# Mutating a nanobody against a Rotaria pentatricopeptide repeat protein

The target is a pentatricopeptide repeat-containing protein from Rotaria.

Target sequence: MLLFKINSYSIYRFQRLVSLYQKNNEILSISSSMKLNAALKKLLDSKQYKEALDLFDQKFEICTDFTIDMAIKACTMSNDYKRGFNIQKRLSSNSLNNPFIQVSLIRLYMQYGDVDSATRLFSSTAKKSNYIYTAMFKG

Starting nanobody, numbered sequentially along the chain: QLQLVESGGGLVQAGGSMRLSCAASGTLEILQMGWHRQAPGKQRELVAKIFFGRITYDDSVKGRFTISRDNTKNTVYLQMNSLKVEDTAVYYCAAKTLENSAENYWGQGTQVTVSS

Predicted starting complex, target first:
């Protein structure tokens, strides 16, 4: 039995109903997403932020929220604020409501010095966590 | 699992030109290819690299060397113009893969000797 899986995050924007082949591609895509996350993690751990962000841009279609969070952190660590703001603009509503992504965005804005944007994001979060409060007051 | 084979080295007069090639073979997805060189008594240093569309050159070779990549053949090239005696070194092909994104695989190296 073949199950159609809709993109679990924002990179899969248009659904095409295709036959049996689609399930195999989804399984390969999940495996590719796991490999991408591991590669990005290694690049971040070795402080190769430009390379991580270039790889993220090339593979955006298979990114998960975990991938996106790493990319925003890379932007903060490398002071690439313009790319970080562009990433935010490309996020789905589901990703923008992810608490981990919200914390990473708040830290990006606080480091950049845009306290107004950080405050607006903080105010719009559905649930405040210690990490969100820490991001506002440690930035 | 990844093999890098350099070719194109040799002896050249100062002011001359030389083109290096490096073919990658294996099953690994390659993210970056580049060239490093090691002169006698010195450490291996970056010459040029290409990561997708981003190219980086060492300042000592800017304007003289050009890196390019043929993705259909997994081959990287280094066109070296206006060669100087200081460019004399063993030139190593380097590649980073998706599975090993932070560290290079290395070729065996090819000698480039620039005579005055």
């Amino acid at each position: 039995m073949l199950l159609f899986k809709i993109n679990s995050y924002s990179i899969y924007r248009f659904q095409r109903l295709v036959s049996l082949y689609q399930k195999n591609n989804e399984i390969l895509s999940i495996s590719s997403s796991m490999k991408l996350n591991a590669a990005l993690k290694k690049l971040l751990d070795s402080k190769q932020y430009k390379e991580a962000l270039d790889l993220f841009d090339q593979k955006f279609e298979i990114c998960t929220d975990f991938t996106i969070d790493m990319a925003i952190k890379a932007c903060t660590m490398s002071n690439d604020y313009k790319r970080g703001f562009n990433i935010q603009k490309r996020l789905s509503s589901n990703s923008l409501n992810n608490p981990f992504i919200q914390v990473s965005l708040i830290r990006l804005y606080m480091q950049y010095g845009d306290v107004d944007s950080a405050t607006r994001l903080f105010s719009s979060t559905a649930k405040k966590s210690n990490y969100i409060y820490t991001a506002m007051f440690k930035g | 699992q990844l093999q890098l084979v350099e070719s194109g080295g040799g002896l050249v007069q100062a002011g001359g030109s030389m083109r290096l090639s490096c073919a990658a073979s294996g099953t690994l997805e390659i993210l970056q290819m580049g060239w490093h060189r090691q002169a006698p008594g010195k450490q291996r240093e970056l010459v040029a690299k290409i990561f997708f569309g981003r190219i980086t050159y060492d300042d000592s070779v800017k304007g003289r060397f050009t890196i390019s990549r043929d993705n259909t053949k997994n081959t990287v090239y280094l066109q070296m113009n206006s060669l100087k005696v200081e460019d004399t070194a063993v030139y190593y092909c380097a590649a980073k893969t998706l599975e090993n994104s932070a560290e290079n695989y290395w070729g065996q190296g090819t000698q480039v000797t620039v005579s005055s």

All structures and binding effects described here are predicted by computation and have not been measured in a laboratory.

## L98I and A102V

With L98I and A102V, both in the nanobody's CDR3 loop, predicted affinity increases. Ala102 rests against target Lys42 and makes a backbone hydrogen bond to Gln48, whereas the larger valine covers Lys42, Leu43 and Ser46. The side chain at binder position 98 shifts from target Ala39 and Leu55 to Lys35.

Nearby, binder Glu99 gains a salt bridge to target Lys35, while binder Lys96 loses its hydrogen bond to target Gln48. Broader packing and the new charge pair may outweigh the losses, though this comparison cannot separate the mutations. Both enter the parent sequence, the running best on which each mutant is built.

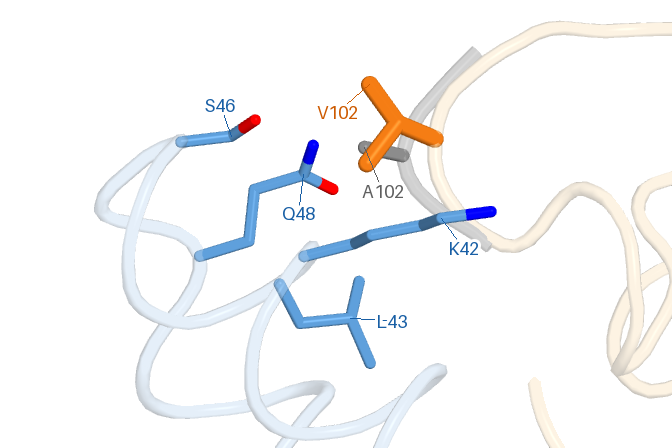
A102V beside target Lys42, Leu43, Ser46 and Gln48, with the old side chain gray, the new one orange and target residues blue. The close-ups each come from a single predicted structure, whose polar contacts are dashed; the text counts only contacts that most of the models share.

## L31F and F51N

Pairing L31F in CDR1 with F51N in CDR2 is predicted to be very damaging. In the parent sequence, Leu31 touches target Leu55, and Phe51 lies across Glu51, Asp54 and Leu55 on the same target helix. The mutant cannot be placed reliably on the target. Added bulk at 31, the loss of a broad ring at 51, or both could be responsible.

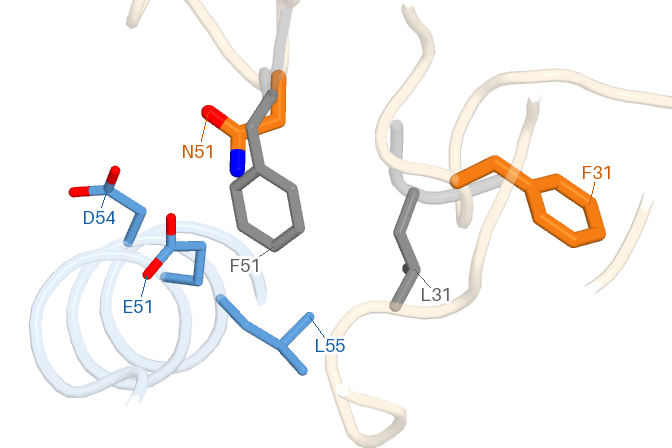
F51N and L31F overlaid on the parent's pose, near target Glu51, Asp54 and Leu55.

## R54E

The CDR2 mutant R54E is predicted to bind far worse. Binder Arg54 forms a salt bridge with target Asp54, although it also sits near the positively charged target Arg83. Glutamate might suit that arginine, but it would face a like charge in Asp54. No dependable complex emerges, suggesting that the salt bridge matters more than the nearby repulsion.

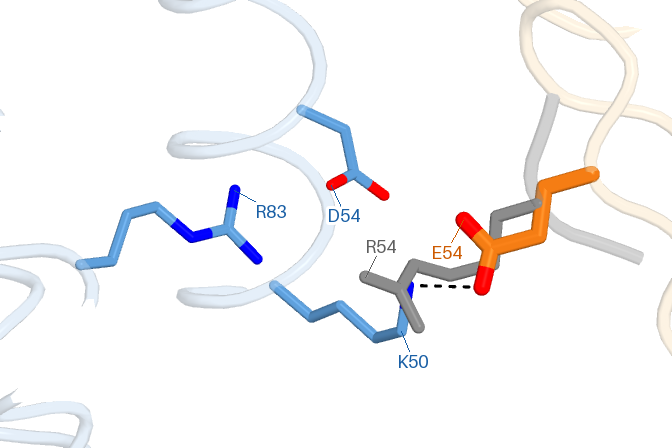
R54E with target Lys50, Asp54 and Arg83.

## E29W

Predicted affinity decreases sharply with E29W in CDR1. Binder Glu29 pairs with target Lys59, and the bulky, neutral tryptophan cannot replace that salt bridge. This is a plausible cause, though the mutant's position on the target is uncertain.

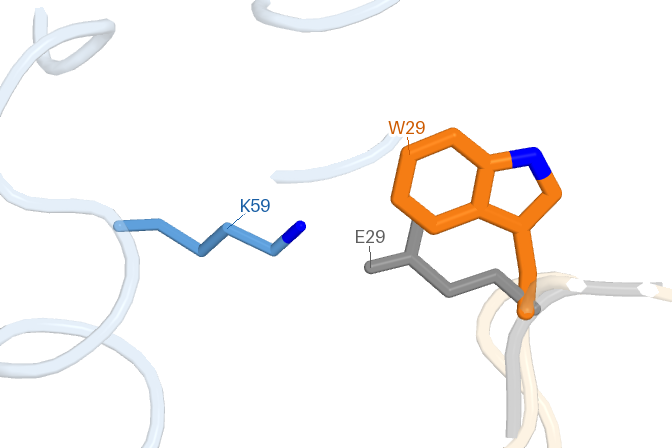
E29W superimposed on the parent's pose, beside target Lys59.

## K96R

K96R, in CDR3, is predicted to be very harmful. Binder Lys96 only grazes target Gln48, and arginine keeps its charge, yet the mutant has no reliable binding arrangement. The contacts do not explain this result.

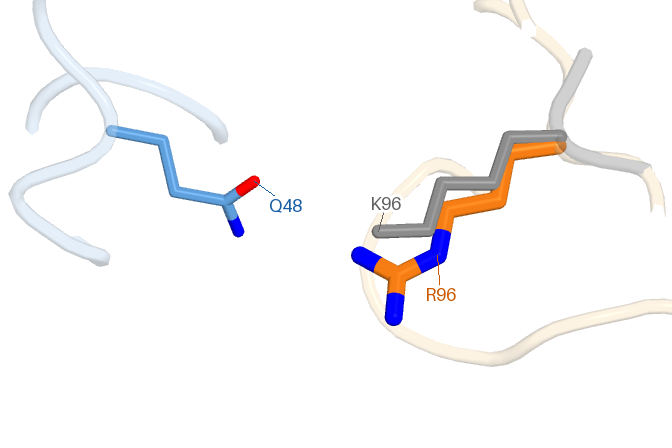
K96R placed on the parent's pose, next to target Gln48.

## F52L

In CDR2, F52L is predicted to be advantageous. Leucine meets the same target residues as phenylalanine, namely Asp54, Leu55 and Gln58, while neighboring binder Phe51 loses contact with Leu55. The smaller side chain may fit the helix more comfortably, but the contacts offer no clear reason. Leu52 joins the parent sequence.

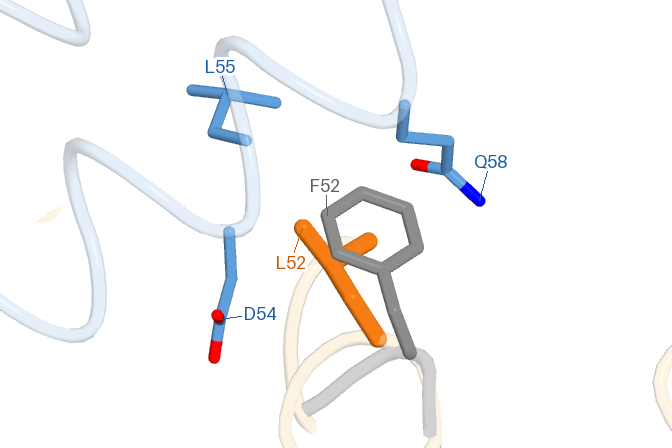
F52L against target Asp54, Leu55 and Gln58.

## E29F and V102W

When E29F and V102W come together, predicted affinity is far lower. Phenylalanine cannot keep Glu29's salt bridge to target Lys59, and tryptophan may be too large for valine's place against target Lys42, Leu43 and Ser46. The modelled complex is unreliable and either mutation could be at fault, although the result echoes E29W.

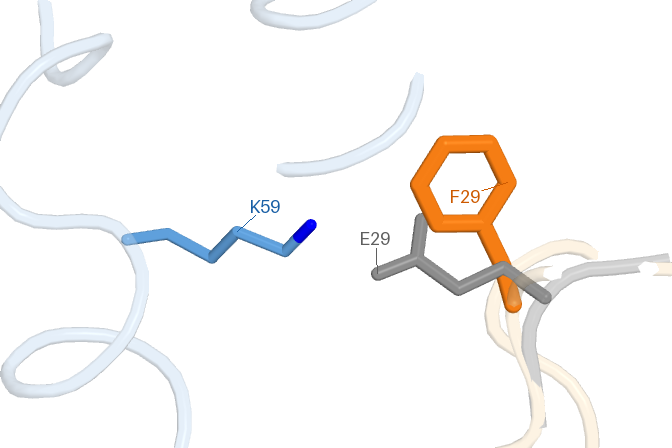
E29F overlaid on the parent's pose, near target Lys59.

## L31H and E99Q

The mutant carrying L31H and E99Q is predicted to bind much worse. Histidine puts a polar ring where leucine meets the hydrophobic target Leu55, and glutamine removes the charge that pairs with target Lys35. Both are plausible costs, but there is no trustworthy structure of the mutant to examine.

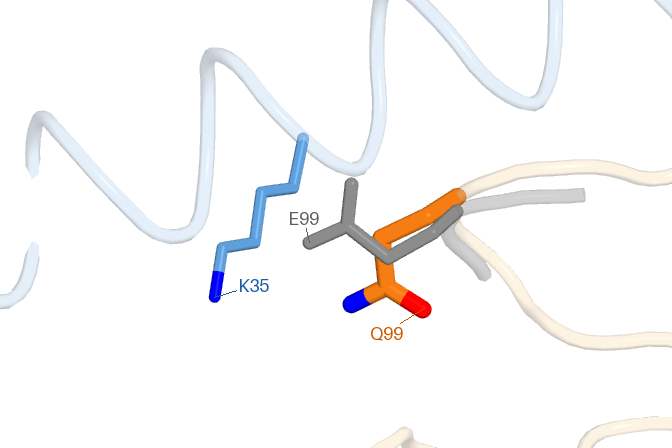
E99Q superimposed on the parent's pose, beside target Lys35.

## S101P

Predicted affinity is higher with S101P in CDR3. Serine touches target Ala39 and Leu43 and donates a hydrogen bond to the Ala39 backbone. Proline gives up that bond but extends the packing to target Lys42. Elsewhere, binder Lys49 loses its salt bridge to target Glu51.

Proline's nonpolar ring, perhaps helped by a stiffer loop, appears to be worth more than the two polar interactions. The parent sequence now includes Pro101.

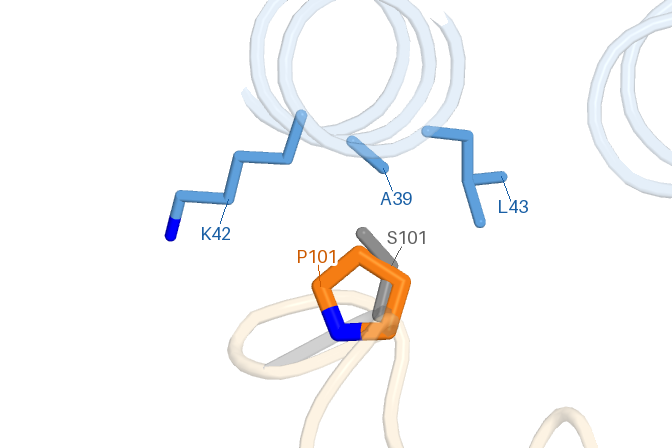
S101P with target Ala39, Lys42 and Leu43.

## I98L

Restoring the starting residue with I98L is predicted to be harmless, with no clear gain. Leucine trades isoleucine's contact with target Lys35 for Ala39 and Leu55, and the bridge from binder Lys49 to target Glu51 returns. The tie hints that A102V drove the earlier double mutant's improvement, although the surrounding sequence has since changed. Ile98 stays.

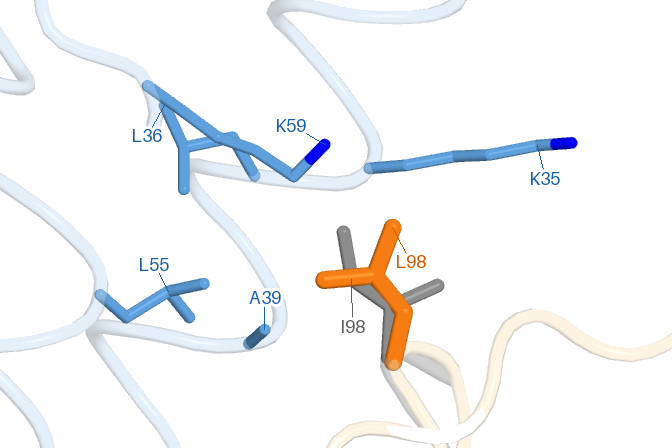
I98L among target Lys35, Leu36, Ala39, Leu55 and Lys59.

## L31F

On its own, L31F is predicted to be highly damaging. Phenylalanine still touches target Leu55, and binder Phe51 and Ile98 now join it there. However, CDR2 loses packing between Phe51 and target Glu51, Leu52 and target Asp54, and Arg54 and target Lys50. The larger ring seems to shift the interface at CDR2's expense.

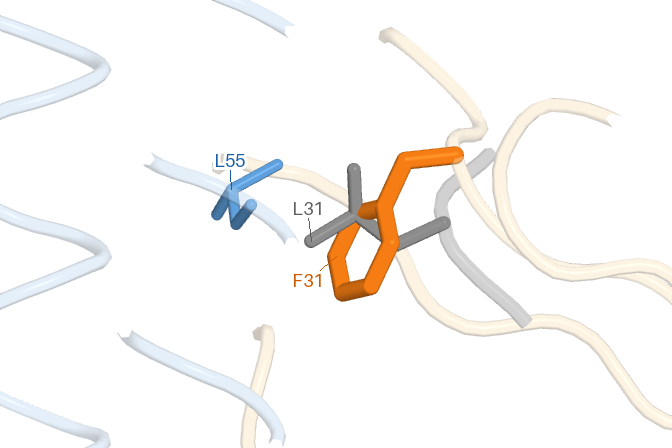
L31F beside target Leu55.

## F51M

With F51M, predicted affinity decreases steeply. The binder's phenylalanine lies against target Glu51 and Asp54, whereas methionine turns to Leu55. Binder Leu52 also loses contact with target Asp54, as does Arg54 with target Lys50. A flat, rigid ring may seat CDR2 in a way that a flexible chain cannot.

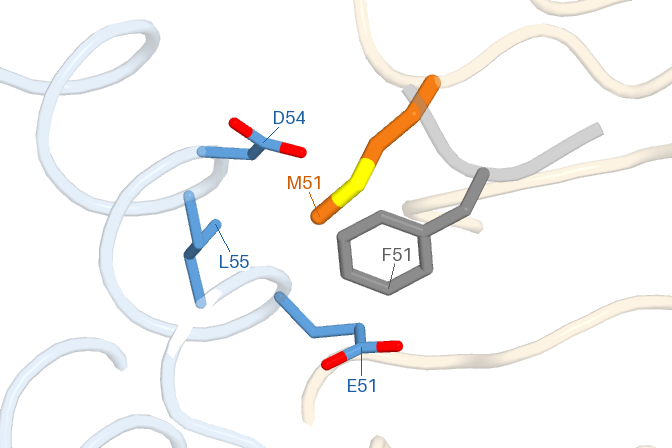
F51M with target Glu51, Asp54 and Leu55.

## I98E

I98E is predicted to be strongly harmful. Binder Ile98 leans on target Lys35, so an acid might seem a natural partner, but the mutant finds no convincing placement. Since isoleucine and leucine perform alike, this position probably needs nonpolar packing, and partly burying a charge may be costly.

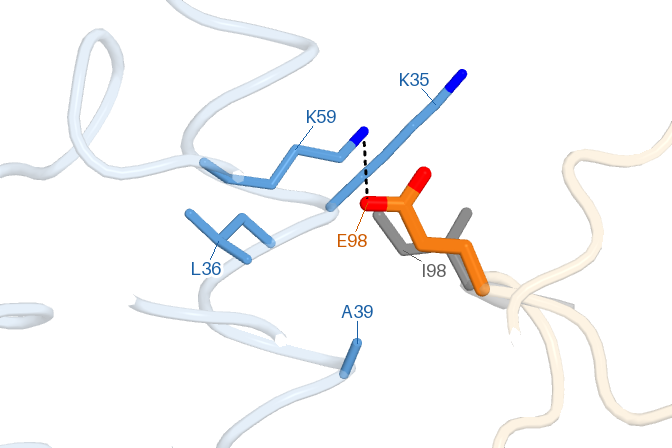
I98E near target Lys35, Leu36, Ala39 and Lys59.

## F51Y and K96S

Together, F51Y and K96S are predicted to be tolerated, with binding about unchanged. Tyrosine keeps a ring against target Glu51 and adds a hydrogen bond to its backbone, but loses the Asp54 contact. Ser96 gives up lysine's faint touch on target Gln48, and binder Arg54 is no longer close to target Arg83. Gains and losses could be cancelling, and neither mutation is carried forward.

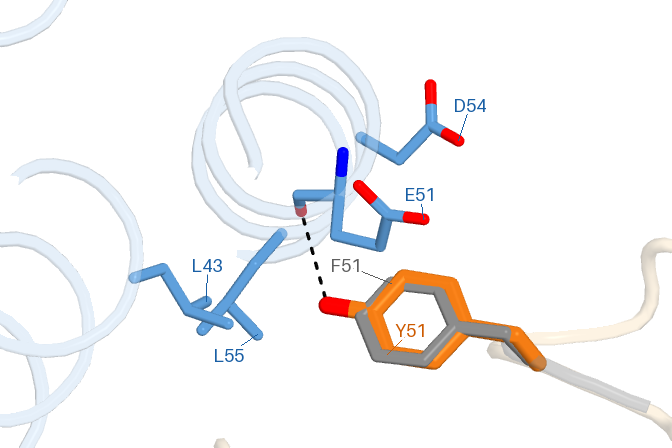
F51Y among target Leu43, Glu51, Asp54 and Leu55.

## E99D

Predicted affinity holds about steady with E99D. The shorter aspartate keeps the backbone hydrogen bond to target Lys42 but loses the salt bridge to Lys35, so that bridge appears dispensable. This casts suspicion on L31H in the earlier pairing with E99Q, though a negative charge at 99 may still matter. The parent sequence keeps Glu99.

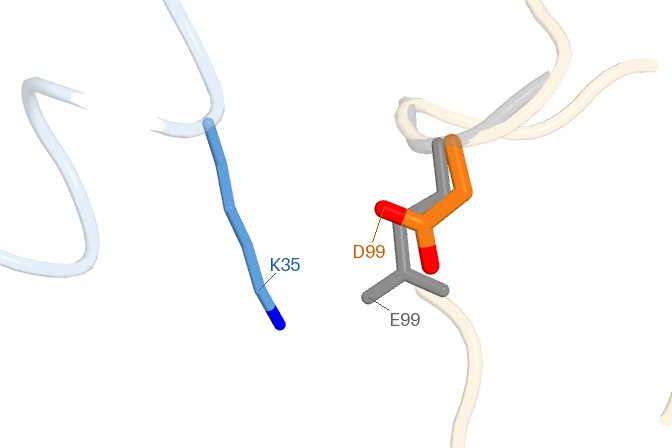
E99D beside target Lys35.

## The final sequence and what the target wants

The best design combines F52L, L98I, S101P and A102V. It is predicted to bind far better than the starting nanobody, with moderate confidence in the modelled interface.

Final sequence: QLQLVESGGGLVQAGGSMRLSCAASGTLEILQMGWHRQAPGKQRELVAKIFLGRITYDDSVKGRFTISRDNTKNTVYLQMNSLKVEDTAVYYCAAKTIENPVENYWGQGTQVTVSS

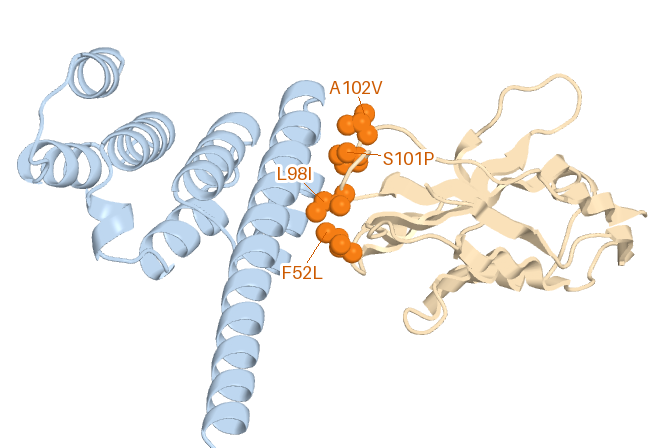
The final complex, with the target pale blue, the binder pale orange and side chains that differ from the start as orange spheres.

The predictions favor compact nonpolar side chains against this target's helices. Binder Pro101 and Val102 together cover target Ala39, Lys42, Leu43 and Ser46, while binder Leu31 and Leu52 meet target Leu55. Either isoleucine or leucine suits position 98. Position 51 appears to need an aromatic ring against target Glu51, with tyrosine tolerated at least alongside K96S.

They also favor keeping two charge pairs: binder Glu29 with target Lys59, and binder Arg54 with target Asp54. The salt bridges from binder Lys49 and Glu99 look less important.

The changes predicted to cost most are an aromatic residue at 29, phenylalanine at 31, methionine at 51, glutamate at 54 or 98, and arginine at 96. His31, Asn51, Gln99 and Trp102 appear only in damaging double mutants, so their individual effects remain unresolved.